User: The target is a DUF6950 domain-containing protein from Hyphomicrobiales.

Target sequence: MLVTFLADLARRPFRWGECDCSLIIADWWRVNHGVDPAAHLRGTYADEPACEALLAREGGRRALVTRLATSVGALPTDTPSPGDFGVVSGGVVTEMPAIMTPDGKWAVKSRRGLIVFAPAEINASWRI

Starting minibinder: NKHRIYILIKITYTYPDGSELTLYLPLATEEDIEDVKENLEEAKRVAEENPGITVTVSLVIVN

The two are predicted to dock like this:
């Protein structure tokens, strides 16, 4: 499930409000639990300025992911395992939603593709 | 009977401290090919501007 999800995510085009850096977390939760914590967000923005405005209202990406995770009862963890999700920073990204890969790195969906790396910081993480 | 074979371009940046960042890109459409070209040009620029960074490119077949 995890490998197939990440491979499909790498193949899917990045689209604001459909398949973007934040919505992949909700997609992953939906695949695992059948509930979409971000249903109210899908299709409500369609470009980068609109997404930035949404994020500003939410207090940033970390705050948004935290609110979505809390809304579905996701359990925080300090010791994430493959498939767990969170918000990570380091290298080319700051506080980006991400999913831990089978080899213990983290995957971020970006406009340029699926980025996989070992972050300098895991700002917050939850069990899937 | 879905076909699940597809190809990803894998670009790996290796930094002076030994850390790696990998970018996976699809290669199915003309738009994908243009995106890959842009990313390869960026990787070349990064390597030229940063002598301690190496870039490797490979294909990944997903089944």
């Amino acid at each position: 499930m995890l490998v197939t999800f990440l491979a499909d995510l790498a193949r899917r085009p990045f689209r604001w409000g459909e398949c973007d850096c934040s919505l992949i977390i909700a997609d992953w939760w939906r695949v695992n639990h059948g509930v979409d914590p971000a249903a109210h967000l899908r299709g409500t923005y369609a470009d980068e300025p609109a997404c930035e405005a949404l994020l500003a209202r939410e207090g940033g990406r970390r705050a948004l992911v935290t609110r979505l995770a809390t809304s579905v009862g996701a359990l925080p963890t300090d010791t994430p395992s493959p498939g767990d999700f969170g918000v990570v920073s380091g290298g080319v990204v700051t506080e980006m939603p991400a999913i831990m890969t089978p080899d213990g790195k983290w995957a971020v969906k970006s406009r340029r593709g699926l980025i996989v790396f070992a972050p300098a910081e895991i700002n917050a993480s939850w069990r899937i | 009977n879905k076909h699940r074979i597809y190809i990803l371009i894998k670009i790996t940046y290796t930094y002076p401290d030994g850390s790696e960042l990998t970018l996976y890109l699809p290669l199915a459409t003309e738009e994908d090919i243009e995106d890959v070209k842009e990313n390869l040009e960026e990787a070349k620029r990064v390597a030229e501007e940063n002598p301690g960074i190496t870039v490797t490119v490979s294909l990944v077949i997903v089944n």

All structures and binding effects here are computed predictions, not measurements.

The first trial makes p.Leu21Lys and p.Glu42Leu in the binder. Leu21, on strand 2, packs against target Val92, Ile115 and Phe117, while Glu42, on the helix, grazes target Arg112. What happens?

Reply: The modelled interface deteriorates sharply, and no reliable pose emerges. Either swap could be responsible, so the starting design remains the current lead.

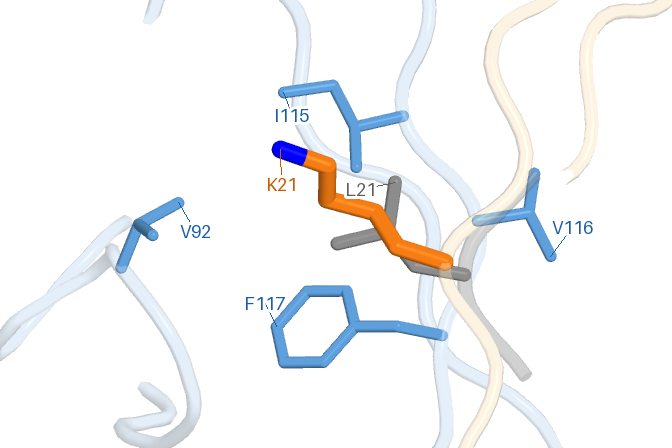
Binder swap p.Leu21Lys is shown near target Val92, Ile115 and Phe117, with the old side chain gray, the new one orange and target residues blue. Each close-up shows one of several predicted models, with close polar atoms joined by dashes; the discussion ignores those that don't recur across predictions.

User: What about p.Leu23Lys with p.Glu42Lys? Binder Leu23, on strand 2, rests against target Gly113.

Reply: The pair is predicted to be neutral and is not kept. Lys23 contacts target Ile115, Lys42 has no stable partner, and binder Asp32 gains a salt bridge to target Arg112. Lysine's long hydrocarbon stem may substitute for leucine.

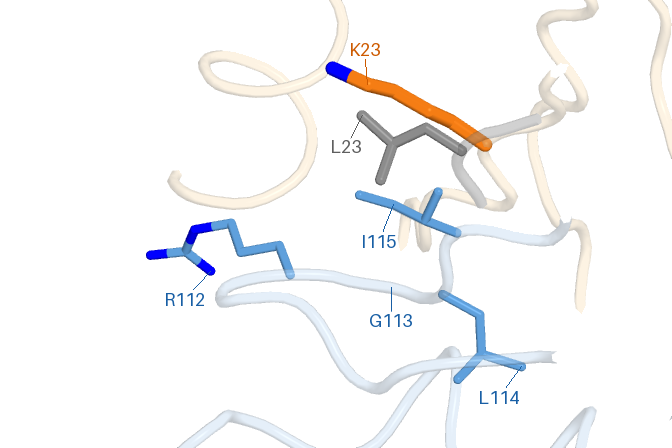
Swap p.Leu23Lys is shown near target Gly113 and Ile115.

User: Next come p.Tyr6Pro and p.Leu23Tyr. Binder Tyr6, on strand 1, touches target Ala7 and Arg11 and hydrogen-bonds to Ala7's backbone.

Reply: Predicted affinity is about unchanged, and neither swap stays. Pro6 makes no lasting contact, but Tyr23 hydrogen-bonds to target Arg112 and packs against it and Ile115. That gain may offset the loss.

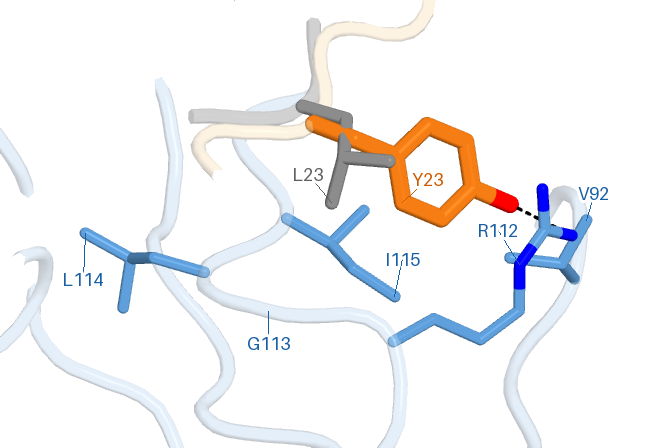
Swap p.Leu23Tyr is shown near target Arg112 and Ile115.

User: And p.Glu20Pro? Binder Glu20, on strand 2, forms a salt bridge with target Lys105.

Reply: This is predicted to be strongly deleterious, with no dependable placement of the binder. Proline removes the charge and lacks a backbone NH, so it may both cost the bridge and distort the strand.

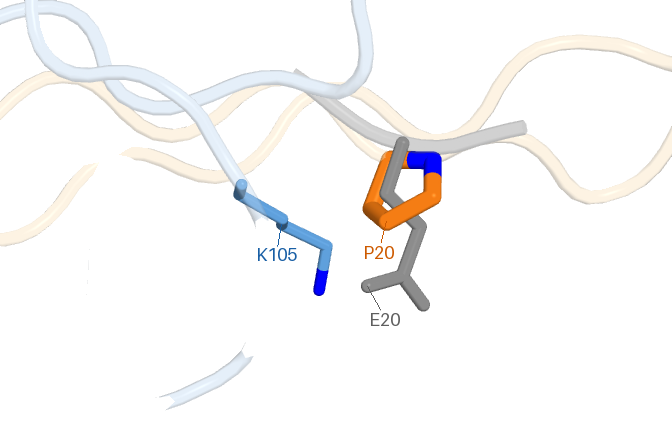
Swap p.Glu20Pro is shown near target Lys105.

User: How does p.Leu21Glu fare, replacing the leucine against target Val92, Ile115 and Phe117?

Reply: It is predicted to bind about as well, so the current lead stands. Glu21 keeps only the contact with target Ile115. The position may be exposed enough for the stem to pack while the charge reaches water.

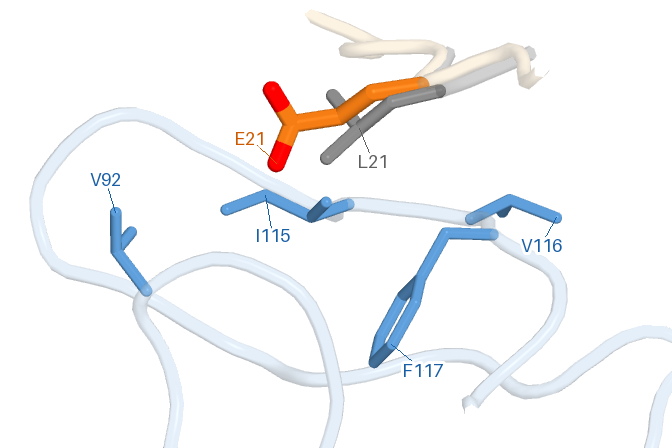
Swap p.Leu21Glu is shown near target Val92, Ile115 and Phe117.

User: Suppose p.Glu20Tyr and p.Leu21Phe replace both that leucine and the partner of target Lys105?

Reply: Predicted affinity decreases steeply, and the pose becomes uncertain. Losing the salt bridge is a plausible cause, though crowding by two rings could contribute.

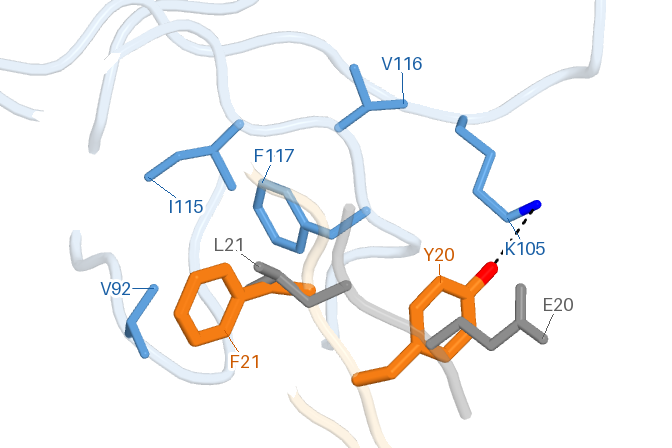
Swaps p.Glu20Tyr and p.Leu21Phe are shown near target Lys105, Ile115 and Phe117.

User: Now take p.Thr22Ser and p.Asn39Glu. Binder Thr22 pairs backbone to backbone with target Val116, and Asn39, on the helix, hydrogen-bonds to target Arg112.

Reply: The modelled interface improves, and this becomes the current lead. Ser22 keeps the backbone bond, Glu39 packs against target Arg112 and forms a salt bridge with it, and binder Val62 gains contact with target Ala7. The charge pair is an appealing explanation, but neither swap is isolated.

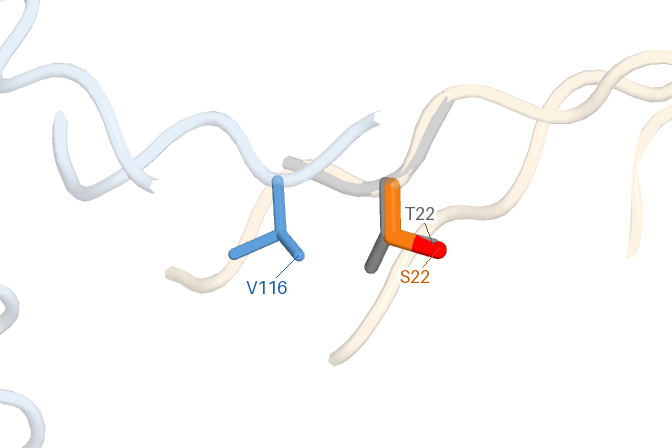
Swap p.Thr22Ser is shown near target Val116.

User: What follows from p.Leu25Glu with p.Glu39Ala? Binder Leu25, on strand 2, lies against target Arg112, as does Glu39.

Reply: The design is predicted to bind far worse. Both new residues only brush the arginine, suggesting that an acid at 25 cannot replace the lost bridge and packing.

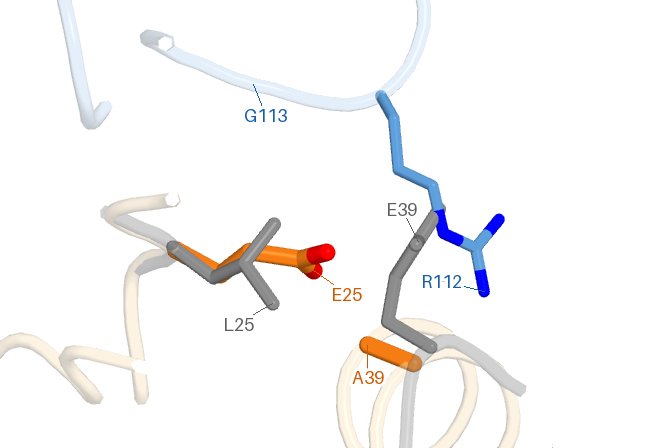
Swaps p.Leu25Glu and p.Glu39Ala are shown near target Arg112 and Gly113.

User: And p.Leu8Val? Binder Leu8, on strand 1, contacts target Ala10.

Reply: It is predicted to be neutral and is set aside. Val8 touches target Arg11, binder Tyr24 takes over target Ala10, and binder Tyr6 loses its packing on target Ala7. A smaller nonpolar residue apparently just redistributes contacts.

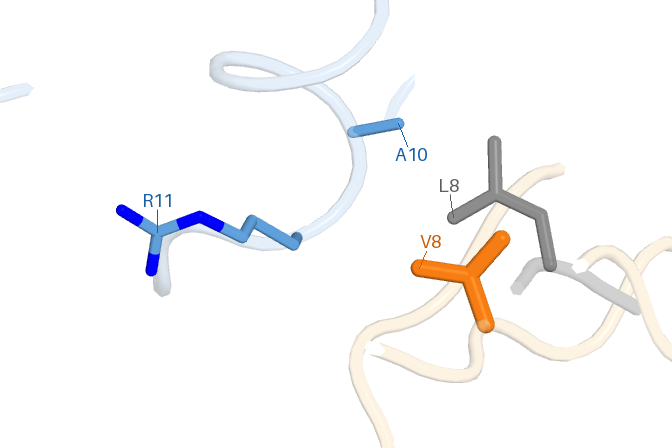
Swap p.Leu8Val is shown near target Ala10 and Arg11.

User: Consider p.Pro26Ile with p.Glu39Asp. Binder Pro26, on strand 2, sits against target Arg11, and Glu39 bridges to target Arg112.

Reply: Predicted affinity decreases greatly, and no convincing pose remains. Proline's rigidity or glutamate's reach may matter, but this trial cannot separate them.

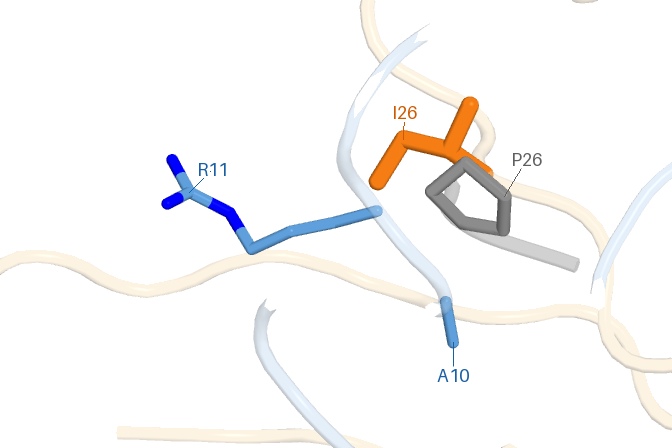
Swap p.Pro26Ile is shown near target Ala10 and Arg11.

User: What if p.Glu39Asp accompanies p.Tyr6Glu? In the current lead, Tyr6 covers target Ala7, Asp8 and Arg11.

Reply: The combination is predicted to be strongly deleterious. Glu6 touches and bridges to target Arg11, and Asp39 still bridges to target Arg112, but packing shrinks at both positions. Charge pairing alone seems insufficient.

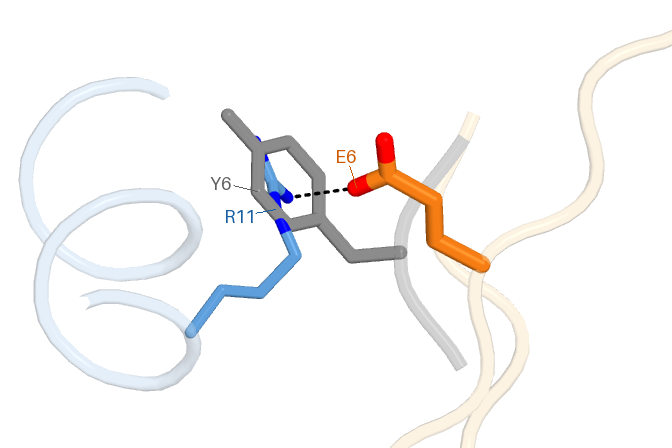
Swap p.Tyr6Glu is shown near target Arg11, with the old binder laid onto the new pose.

User: How about p.Leu8Glu, at the contact with target Ala10?

Reply: The modelled interface deteriorates badly. Glu8 only skims target Ala7, Ala10 and Arg11, while binder Tyr6 and Val62 lose their packing on target Ala7. These alanines probably suit a nonpolar neighbour better than a charge.

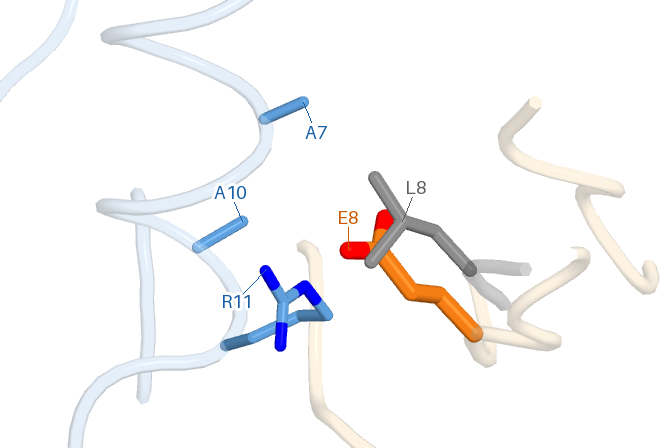
Swap p.Leu8Glu is shown near target Ala7, Ala10 and Arg11.

User: Next are p.Glu20Leu and p.Tyr24Leu. Binder Glu20 pairs with target Lys105; Tyr24, on strand 2, bonds backbone to backbone with target Leu114 and packs against Val116.

Reply: This design is predicted to bind worse. Leu24 keeps the backbone bond and touches both target residues, whereas Leu20 makes only glancing contacts. The missing salt bridge is the likelier cause, though the lost ring may matter.

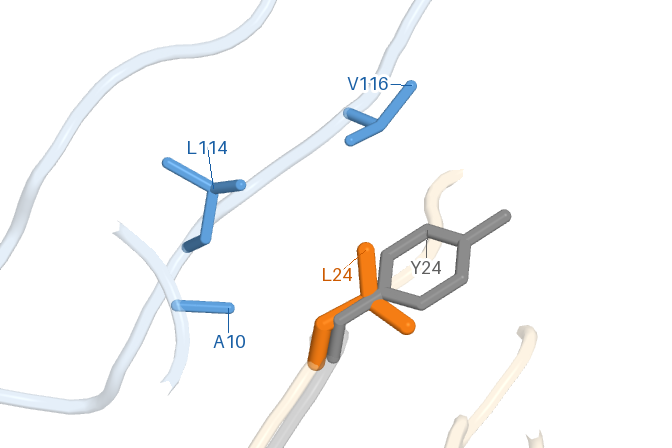
Swap p.Tyr24Leu is shown near target Leu114 and Val116.

User: And p.Leu21Met? Binder Leu21 now touches target Ile115 and Phe117.

Reply: Predicted affinity increases, making this the current lead. Met21 touches the same pair, and binder Leu8 gains contact with target Ala7. The contacts explain little, though flexible methionine may fit this hydrophobic patch more closely.

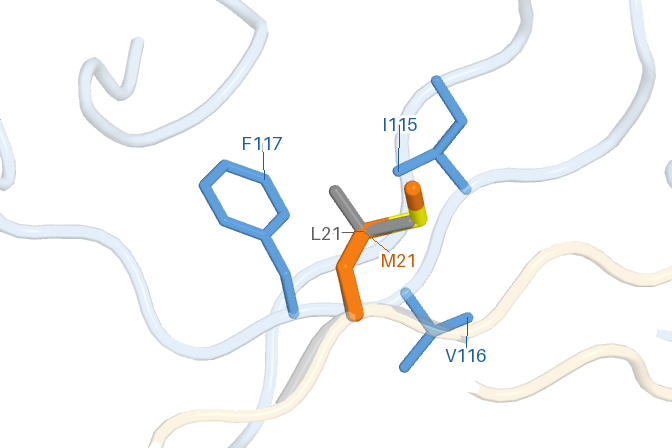
Swap p.Leu21Met is shown near target Ile115 and Phe117.

User: What about p.Leu8Arg with p.Leu23Ala? Binder Leu8 contacts target Ala7 and Ala10, and Leu23 contacts target Arg112 and Gly113.

Reply: The design is predicted to bind much worse, without a trustworthy pose. Arginine might be repelled by target Arg11, and alanine offers little to pack with; either could be responsible.

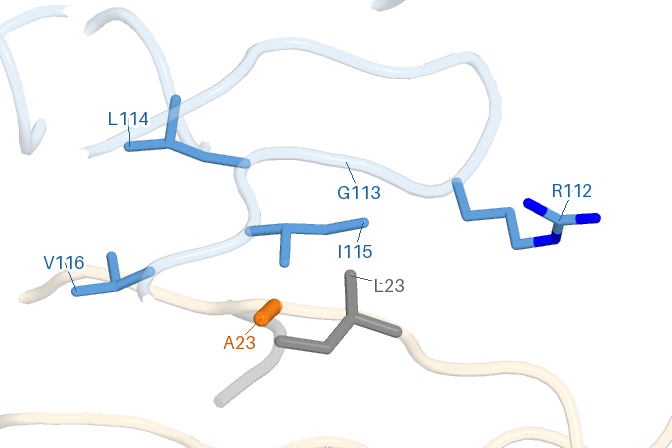
Swap p.Leu23Ala is shown near target Arg112 and Gly113.

User: And p.Glu42Phe, where the binder's glutamate only grazes target Arg112?

Reply: It is predicted to be strongly deleterious. Phe42 finds no stable partner, and the contacts do not explain so large an effect. Since the Lys42 design holds up and the Leu42 design does not, this position may prefer polar side chains.

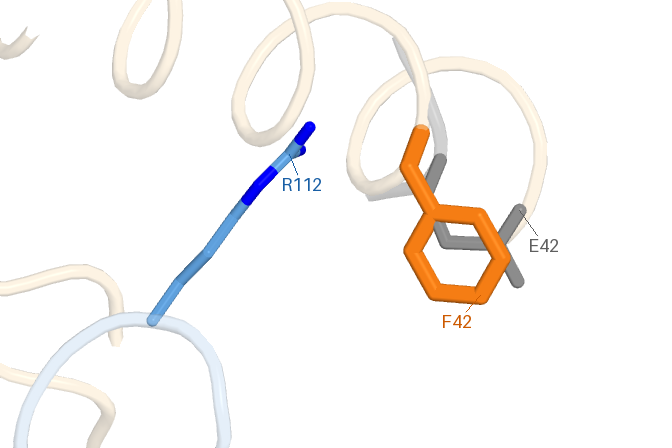
Swap p.Glu42Phe is shown near target Arg112.

User: How does p.Arg4Glu fare? Binder Arg4, in a loop, lies near the like-charged target Arg11.

Reply: Predicted affinity holds roughly level, and the swap is not kept. Glu4 bridges to target Arg11, and binder Tyr6 hydrogen-bonds to target Ala7's backbone. However, packing is lost between binder Tyr6 and target Asp8, and between binder Leu8 and target Ala7, perhaps cancelling the gains.

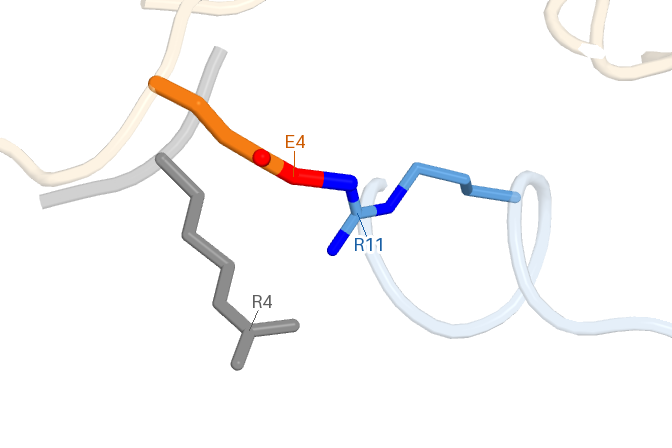
Swap p.Arg4Glu is shown near target Arg11, with the old binder laid onto the new pose.

User: What of p.Ile5Thr with p.Val62Ile? Binder Ile5, in a loop, has no regular target contact, while Val62, on strand 3, touches target Ala7.

Reply: The pair is predicted to be beneficial and becomes the current lead. Thr5 still has no stable partner, but Ile62 reaches target Val3 as well as Ala7, and binder Tyr6 gains target Thr4. Extra nonpolar packing probably helps, although an indirect effect of Thr5 remains possible.

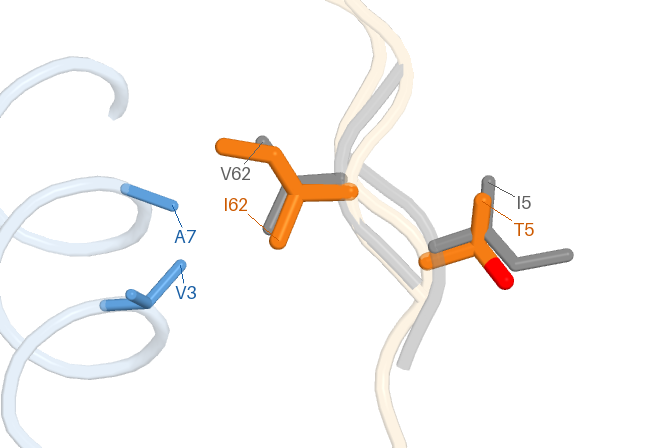
Swaps p.Ile5Thr and p.Val62Ile are shown with target Val3 and Ala7.

User: Which design is best overall, and what does this target want?

Reply: That last design, carrying p.Ile5Thr, p.Leu21Met, p.Thr22Ser, p.Asn39Glu and p.Val62Ile, has a confidently modelled interface and is predicted to bind far better than the start.

Final sequence: NKHRTYILIKITYTYPDGSEMSLYLPLATEEDIEDVKEELEEAKRVAEENPGITVTVSLVIIN

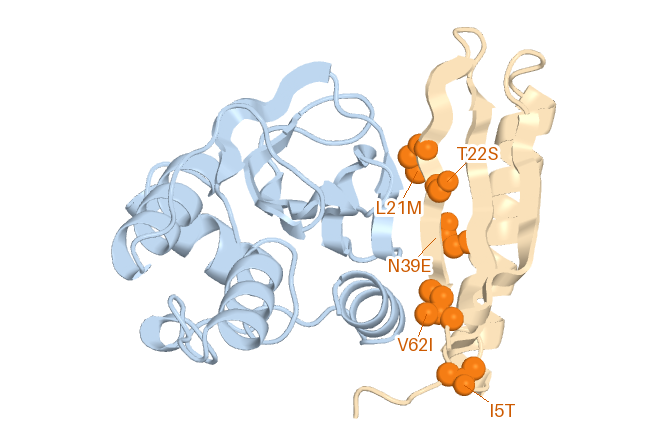
The final complex shows the target in pale blue, the binder in pale orange and side chains that differ from the start as orange spheres.

The predictions favor a binder strand that pairs through the backbones of positions 22 and 24 with target Val116 and Leu114. Alongside it, they favor Met21 against target Ile115 and Phe117, a sizeable side chain at 23, and glutamates at 20 and 39 to meet target Lys105 and Arg112. Against the target's first helix, they favor nonpolar packing from binder Leu8 or Val8 and Ile62, supported by Tyr6 and Pro26.

They disfavor removing the acid at 20, placing a charge at 8, and putting a bulky hydrophobic residue at 42. Shortening Glu39 also looks risky, though it is only tried alongside other swaps. Added salt bridges bring no predicted gain in the trials where packing is lost in exchange.